Nanobody substitutions against ribosomal protein bS16

The target was bS16, a protein of the small ribosomal subunit of Clostridioides difficile. The site was a largely helical surface toward its C-terminus, where lysines and glutamates surround a small hydrophobic patch.

Target sequence: MAVKIRLKRMGANKKPFYRIVVADSRAPRDGKFIEEIGYYNPISEPKQVRINDEKAIKWLATGAQPTEVVKKLLVKNGVIEKFEASKQAK

Starting nanobody: DVQLQASGGGSVQAGGSLRLSCVASQNISSLYGMGWYRQVPGSQRERVALIADDSITYAGSVEGRFTISRDNAKNSIYLQMNNLKPEDSAVYYCRAYGKNYYWGQGTQVTVSS

Modelled complex:
Amino acid sequence: MAVKIRLKRMGANKKPFYRIVVADSRAPRDGKFIEEIGYYNPISEPKQVRINDEKAIKWLATGAQPTEVVKKLLVKNGVIEKFEASKQAK
Amino acid sequence: DVQLQASGGGSVQAGGSLRLSCVASQNISSLYGMGWYRQVPGSQRERVALIADDSITYAGSVEGRFTISRDNAKNSIYLQMNNLKPEDSAVYYCRAYGKNYYWGQGTQVTVSS
């Protein structure tokens, strides 16, 4: 059963706001999710991204697959470096 | 696979400047991010600067002194380092983010007081 990290749309059409969620890959984008790990507001100035690093790292370690957009957010916010460091720790 | 070649390191007195270059083996327009990282012996690599899509971020310790830039035609990124301090001494690495994540070979920067 595949688990993905993806955006869940929450705002109106002209005011998009996203939660960053872990969900079963078979679930609809805007349906049920397992856990929220952050949010992304693409229209704010500056753009707002918040990610709970501990939750994100835990799910990545289980093999959860981020979508392309989520990968970019994880890279920009330094989560990938923290995840790599956690894998090197014994 | 992307190969990254970093150059431009060297020795300089505090207050001086250096410009690092990183050339990628493939068209960098296929990469969604490139950046500079540095490492002192015994420590983990730390991010110095990242250029991703249209955004640029810097570590707080270098903001205002370092400038990252990108030249897609030359498949290169650069790090202009001004007002260098002894604590900037490190091996500097470039990194690329695309289908996979890649590191270049390091280039040594040494700043004497």
């Amino acid at each position: 059963m595949a688990v993905k990290i993806r955006l869940k749309r929450m705002g109106a059409n002209k005011k998009p706001f996203y939660r960053i969620v872990v969900a079963d890959s078979r679930a609809p984008r805007d349906g049920k999710f397992i856990e929220e790990i952050g949010y992304y507001n693409p229209i704010s100035e500056p753009k707002q991204v918040r990610i709970n690093d501990e939750k994100a790292i835990k799910w990545l370690a289980t093999g959860a697959q981020p979508t392309e957009v989520v990968k970019k957010l994880l890279v920009k916010n330094g989560v990938i470096e923290k995840f790599e460091a956690s894998k090197q720790a014994k | 696979d992307v190969q990254l070649q970093a150059s431009g390191g060297g020795s300089v007195q505090a207050g001086g400047s250096l410009r690092l270059s990183c050339v990628a083996s493939q068209n960098i327009s296929s990469l969604y991010g490139m950046g500079w990282y540095r490492q002192v012996p015994g420590s983990q690599r730390e991010r110095v600067a990242l250029i991703a899509d249209d955004s640029i971020t810097y570590a707080g310790s270098v903001e205002g002194r370092f400038t990252i830039s990108r030249d897609n035609a030359k498949n290169s990124i650069y790090l202009q380092m001004n007002n260098l301090k002894p604590e900037d001494s490190a091996v500097y690495y470039c990194r690329a983010y695309g289908k996979n994540y890649y590191w270049g070979q390091g280039t040594q920067v040494t700043v004497s007081s």

All structures and binding effects described here were computed, and none was measured. Numbering is sequential along each chain and follows no antibody scheme.

In the starting model, the nanobody's CDR3 covered the patch, with Y97 on target V75 and Y101 on V75 and I80, while R95 paired with target E84. Y32 in CDR1 lay against target K72. In CDR2, D53 formed a salt bridge with that same lysine, and L50 and A52 rested on target K76. Framework residues Y37 and R47 held target E81, and R47 also hydrogen-bonded to the target backbone at V75 and K76. Each mutant was compared with the baseline, the best design up to that point.

1. Y97M/K99A, both in CDR3, was predicted to bind worse than the starting design. Y97 had contacted target V75, whereas K99 had no stable partner. That made the lost tyrosine the likelier cause, but the mutant could not be placed reliably on the target, and the two effects were not separated.

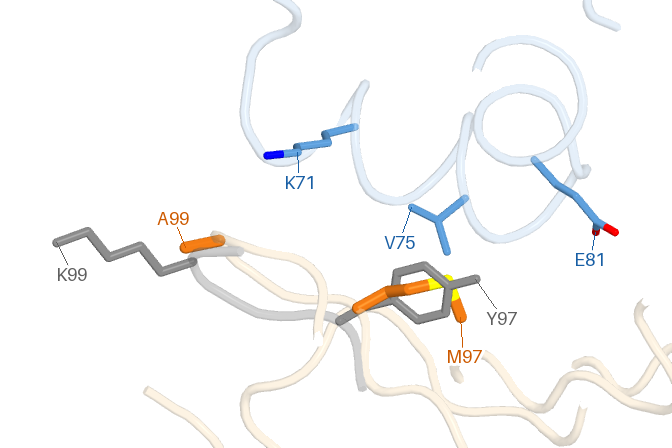
Y97M/K99A near target K71, V75 and E81, with old side chains gray, new ones orange and target residues blue. Throughout, dashed lines are the polar contacts of just the one model drawn; a bond that most other predictions lack is treated as absent in the text.

2. Y97N was also a poorer predicted binder. No dependable binding geometry emerged, perhaps because a short, polar asparagine could not replace the ring's nonpolar contact with target V75.

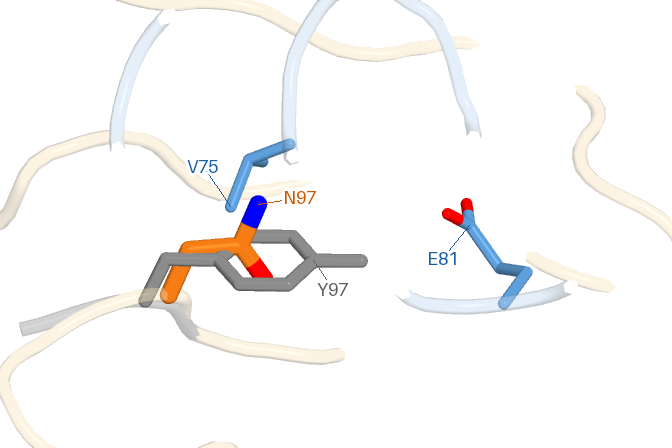
Y97N laid onto the baseline pose, beside target V75 and E81.

3. The calculation disfavored D53E/R95K. The original residues had formed salt bridges with target K72 and E84, respectively, and the mutant had no well-defined pose. Since both charges were preserved, side-chain length or shape probably mattered at one position or both.

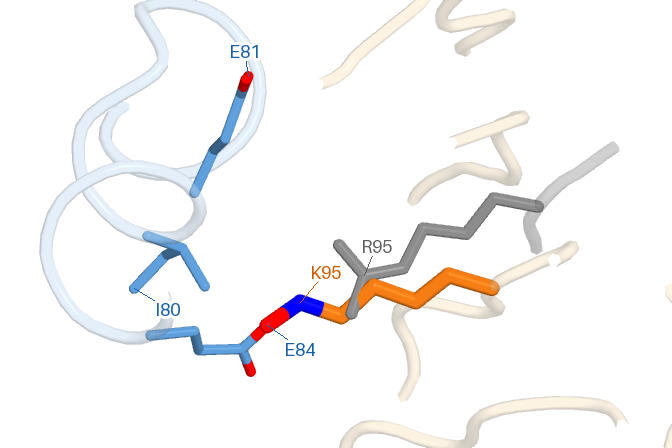
R95K with target I80, E81 and E84.

4. Y32F, in CDR1, gave a large predicted gain and became the baseline. Where tyrosine had touched only target K72, phenylalanine lay against K71, K72 and V75. CDR3 also engaged target K71, through a backbone hydrogen bond from K99 and packing by Y101. Removing the hydroxyl plausibly let the ring settle between the valine and the aliphatic stems of the lysines.

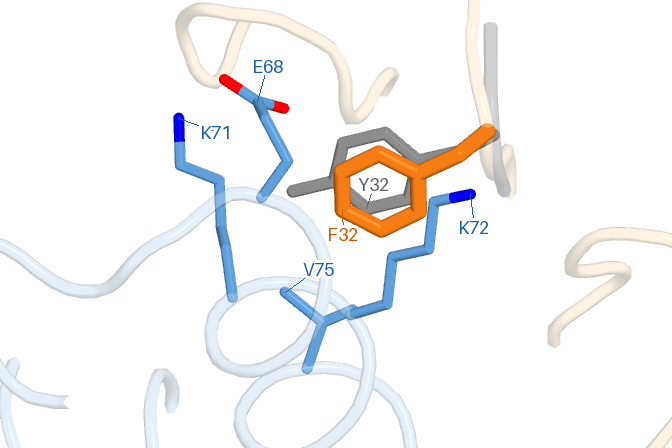
Y32F among target E68, K71, K72 and V75.

5. Adding L50F in CDR2 was predicted to be harmful. Leucine only grazed target V75 and K76 in the new baseline, and phenylalanine packed against both. Binder F32 also reached target E68, and binder D54 paired with target K76. These added contacts did not explain the loss.

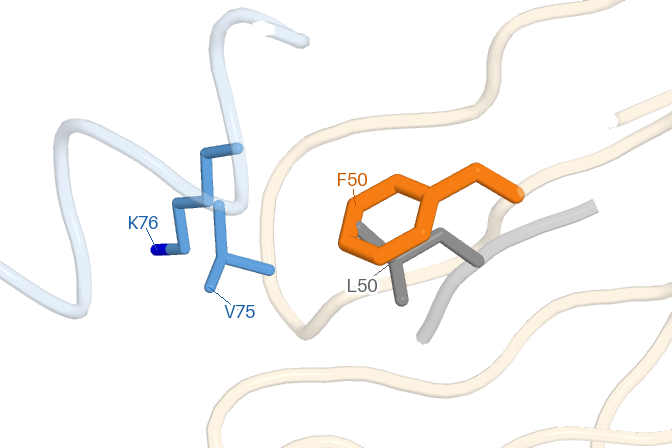
L50F beside target V75 and K76.

6. F32V/D53Y was predicted to bind far worse. It removed both the ring spanning target K71, K72 and V75 and the carboxylate that, in this baseline, paired with target K76. Either loss could have accounted for the mutant's uncertain placement.

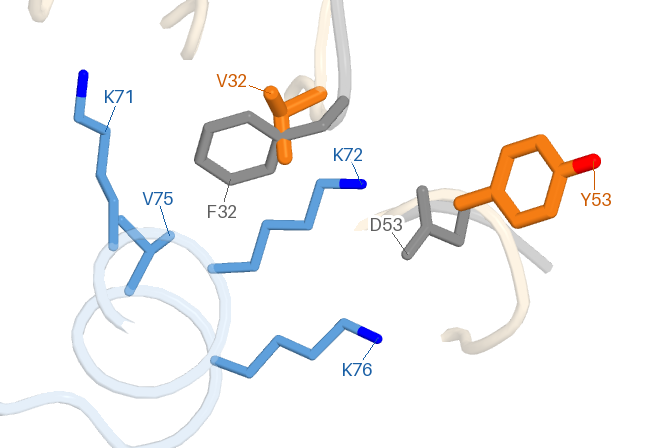
F32V/D53Y overlaid on the baseline pose, with target K71, K72, V75 and K76.

7. D53E/K99V produced a predicted loss. The longer acid switched from target K76 to K72, and V99 merely brushed target K71, without the former backbone hydrogen bond. Binder A52 also left target K76. New contacts, from binder L50 and D54 to K76 and from R95 to target E81, apparently did not compensate.

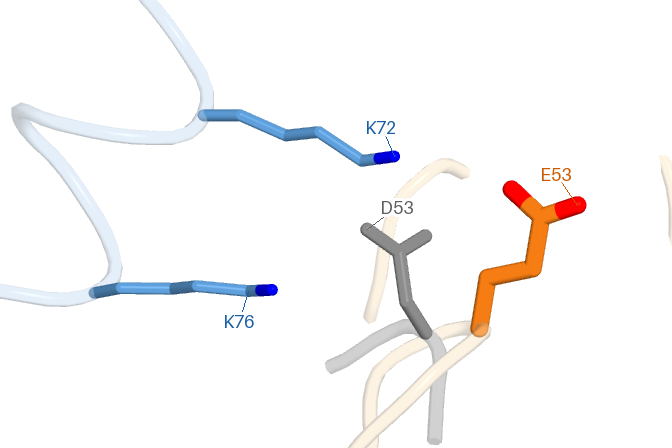
D53E with target K72 and K76.

8. F32Y/K99R was a much poorer predicted binder. The restored tyrosine touched target K72 and V75, but binder positions 32, 99 and 101 all lost hold of target K71, while L50 gained packing against target K76. This largely reversed mutant 4 and suggested the hydroxyl as a cause, although arginine may have contributed.

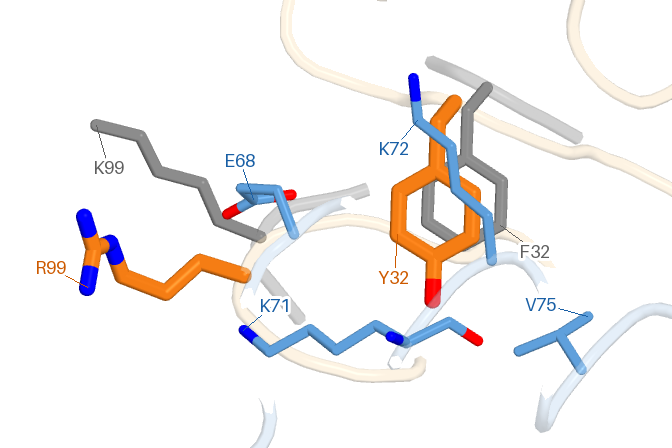
F32Y/K99R near target E68, K71, K72 and V75.

9. D53S/Y97R was strongly disfavored by the calculation. Serine could not keep the salt bridge to target K76, and arginine put a charge where tyrosine had covered target V75. A more positive binder may have suited this lysine-rich helix poorly, but there was no trustworthy pose to confirm it.

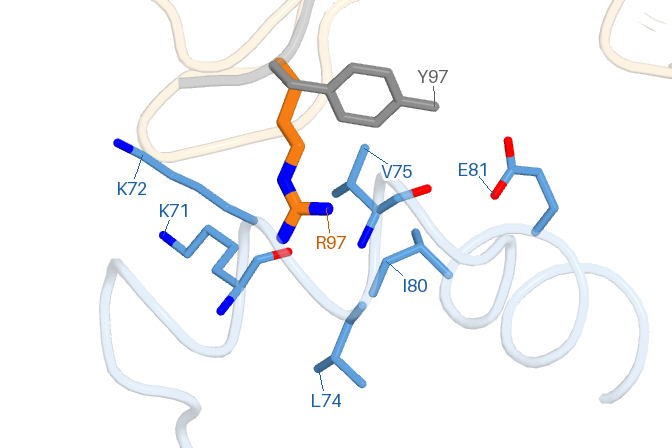
Y97R laid onto the baseline pose, among target K71, K72, L74, V75, I80 and E81.

10. G98L/K99R, in CDR3, brought a large predicted loss. G98 had skimmed target K71, next to the backbone hydrogen bond made by K99. The mutant's placement was unresolved. Leucine may have crowded or stiffened the loop, though its effect could not be separated from the arginine's.

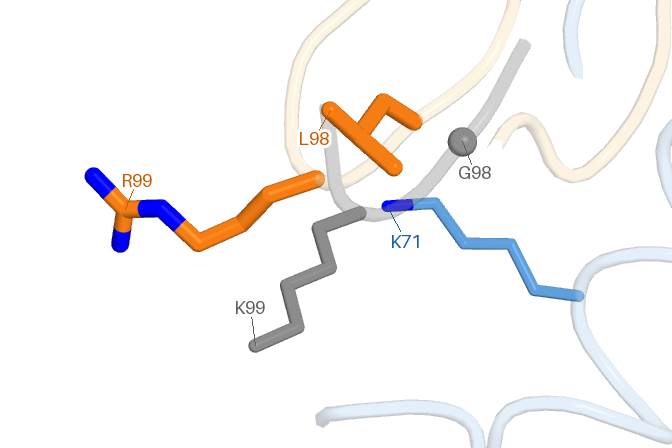
G98L/K99R beside target K71.

11. L50F/R95P was predicted to be very harmful. Proline removed the salt bridge to target E84 and may have distorted the base of CDR3, and no reliable complex was obtained. L50F alone, next to target V75 and K76, had cost less, which implicated the proline.

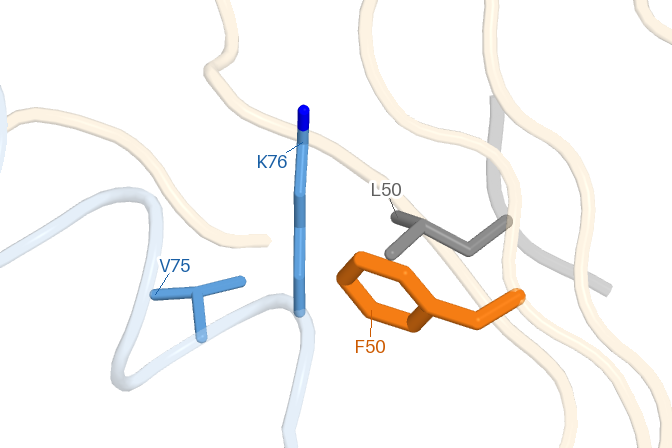
L50F with target V75 and K76.

12. Y97M alone was predicted to bind far worse than the baseline. With the tyrosine gone from target V75, the nanobody had no settled orientation. Methionine is nonpolar too, but in these surroundings its slimmer, flexible chain seemed an inadequate replacement.

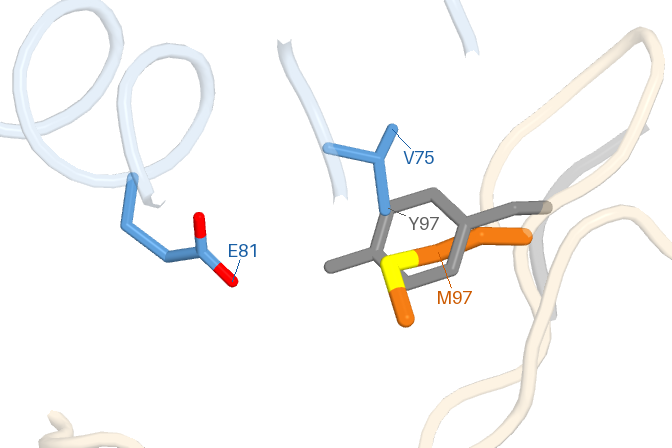
Y97M near target V75 and E81.

13. R95Y was a far poorer predicted binder. Tyrosine could not reproduce the ion pair with target E84, and the binding mode became uncertain. Together with the lysine and proline mutants, this suggested that both the charge and the reach of arginine were useful.

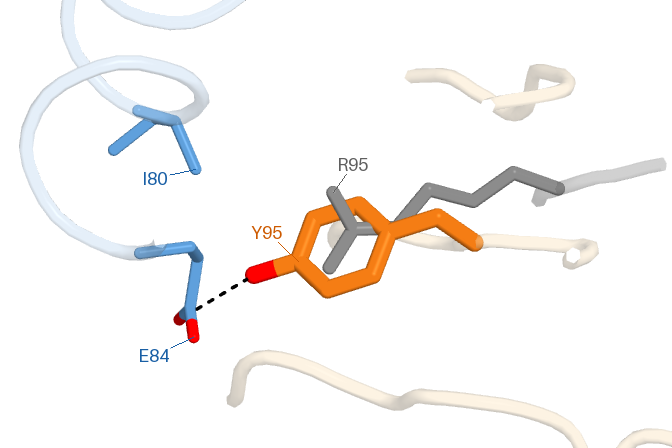
R95Y beside target I80 and E84.

14. The calculation strongly disfavored Y97W. Tryptophan kept an aromatic ring at the position facing target V75, yet gave no convincing pose. Aromatic character was evidently not enough, and the indole may have been too bulky.

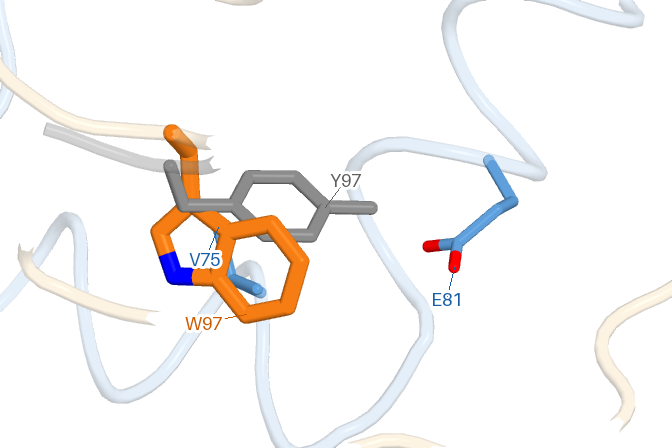
Y97W superimposed on the baseline pose, with target V75 and E81.

15. G98E/Y101L led to a large predicted loss. Y101 had stretched across target K71, V75 and I80, a surface leucine might cover less well, while glutamate replaced a flexible glycine close to K71. The model was too uncertain to distinguish these explanations.

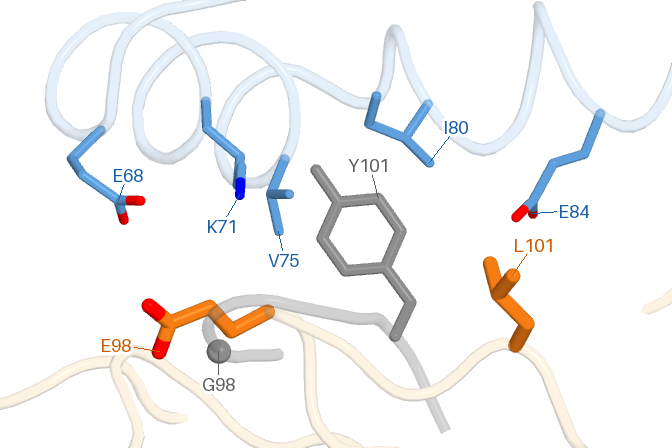
G98E/Y101L laid onto the baseline pose, near target E68, K71, V75, I80 and E84.

16. Y97V/Y101F was predicted to bind much worse. Both tyrosines over target V75 changed, and the nanobody could not be positioned with confidence. Valine's short reach was a plausible cause, but a role for the Y101 hydroxyl could not be excluded.

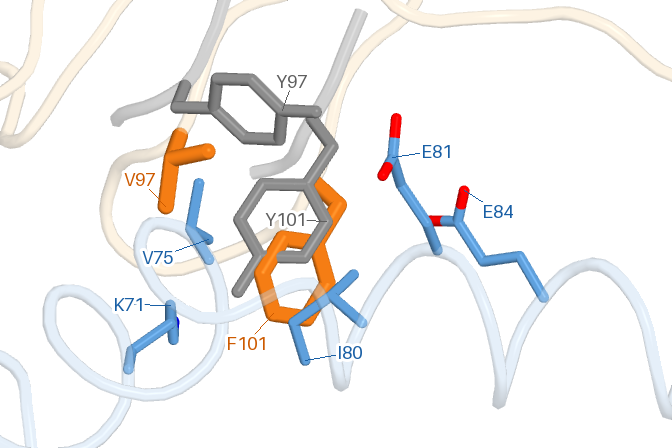
Y97V/Y101F with target K71, V75, I80, E81 and E84.

17. L50F/Y97M was predicted to bind better and became the baseline. F50 pressed against target V75 and K76, which leucine had only grazed, and M97 reached target I80 as well as the tyrosine's old partner, V75. Elsewhere, binder F32 gained target E68, Q44 hydrogen-bonded to target Q88, and D54 paired with target K47. Each substitution alone had been a predicted loss on the same baseline, so the benefit belonged to the pair. Perhaps a larger residue at 50 and a slimmer one at 97 fitted around V75 together.

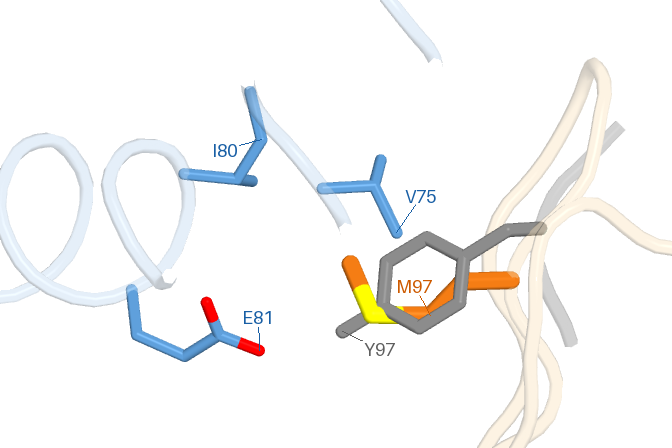
Y97M among target V75, I80 and E81.

18. F32E was predicted to be very harmful. Of the ring's packing against target E68, K71, K72 and V75, glutamate kept only K72, and its charge sat close to that of E68. Repulsion and lost nonpolar contact probably outweighed a new backbone hydrogen bond from binder G98 to target K71.

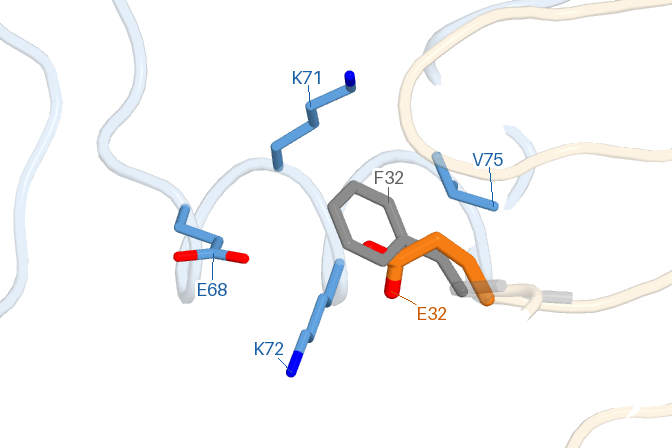
F32E near target E68, K71, K72 and V75.

The best design was mutant 17, which carried Y32F/L50F/Y97M. It was predicted to bind far better than the starting nanobody, with moderate confidence in the modelled interface.

Final nanobody: DVQLQASGGGSVQAGGSLRLSCVASQNISSLFGMGWYRQVPGSQRERVAFIADDSITYAGSVEGRFTISRDNAKNSIYLQMNNLKPEDSAVYYCRAMGKNYYWGQGTQVTVSS

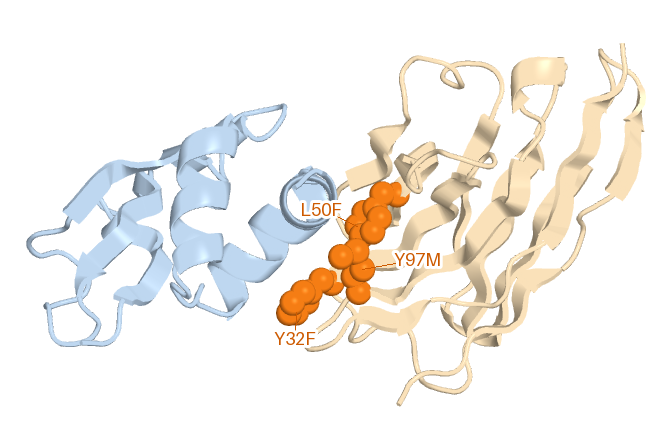
The final complex, with the target pale blue, the nanobody pale orange and the Y32F/L50F/Y97M side chains as orange spheres.

Overall, the predictions favored a nonpolar cover over target V75, I80 and the neighboring lysine stems. Phenylalanine was the best residue tried at binder position 32, and F50 and M97 helped only as a pair, with Y101 completing the cover. Around this core, the favored design kept complementary polar groups: R95 against target E81 and E84, Y37 and R47 against E81, and D54 against target K47 and K76. Of these, only R95 was tested by substitution. G98, K99 and Y101 were best retained near target K71, as was D53 in CDR2, although the evidence for all four came from double mutants.

The calculation disfavored a hydroxyl or negative charge at 32, replacement of R95, and every change at 97 made without F50. Positions 50 and 97 both met target V75 and were best judged together, since their separate effects pointed the opposite way from their combined one.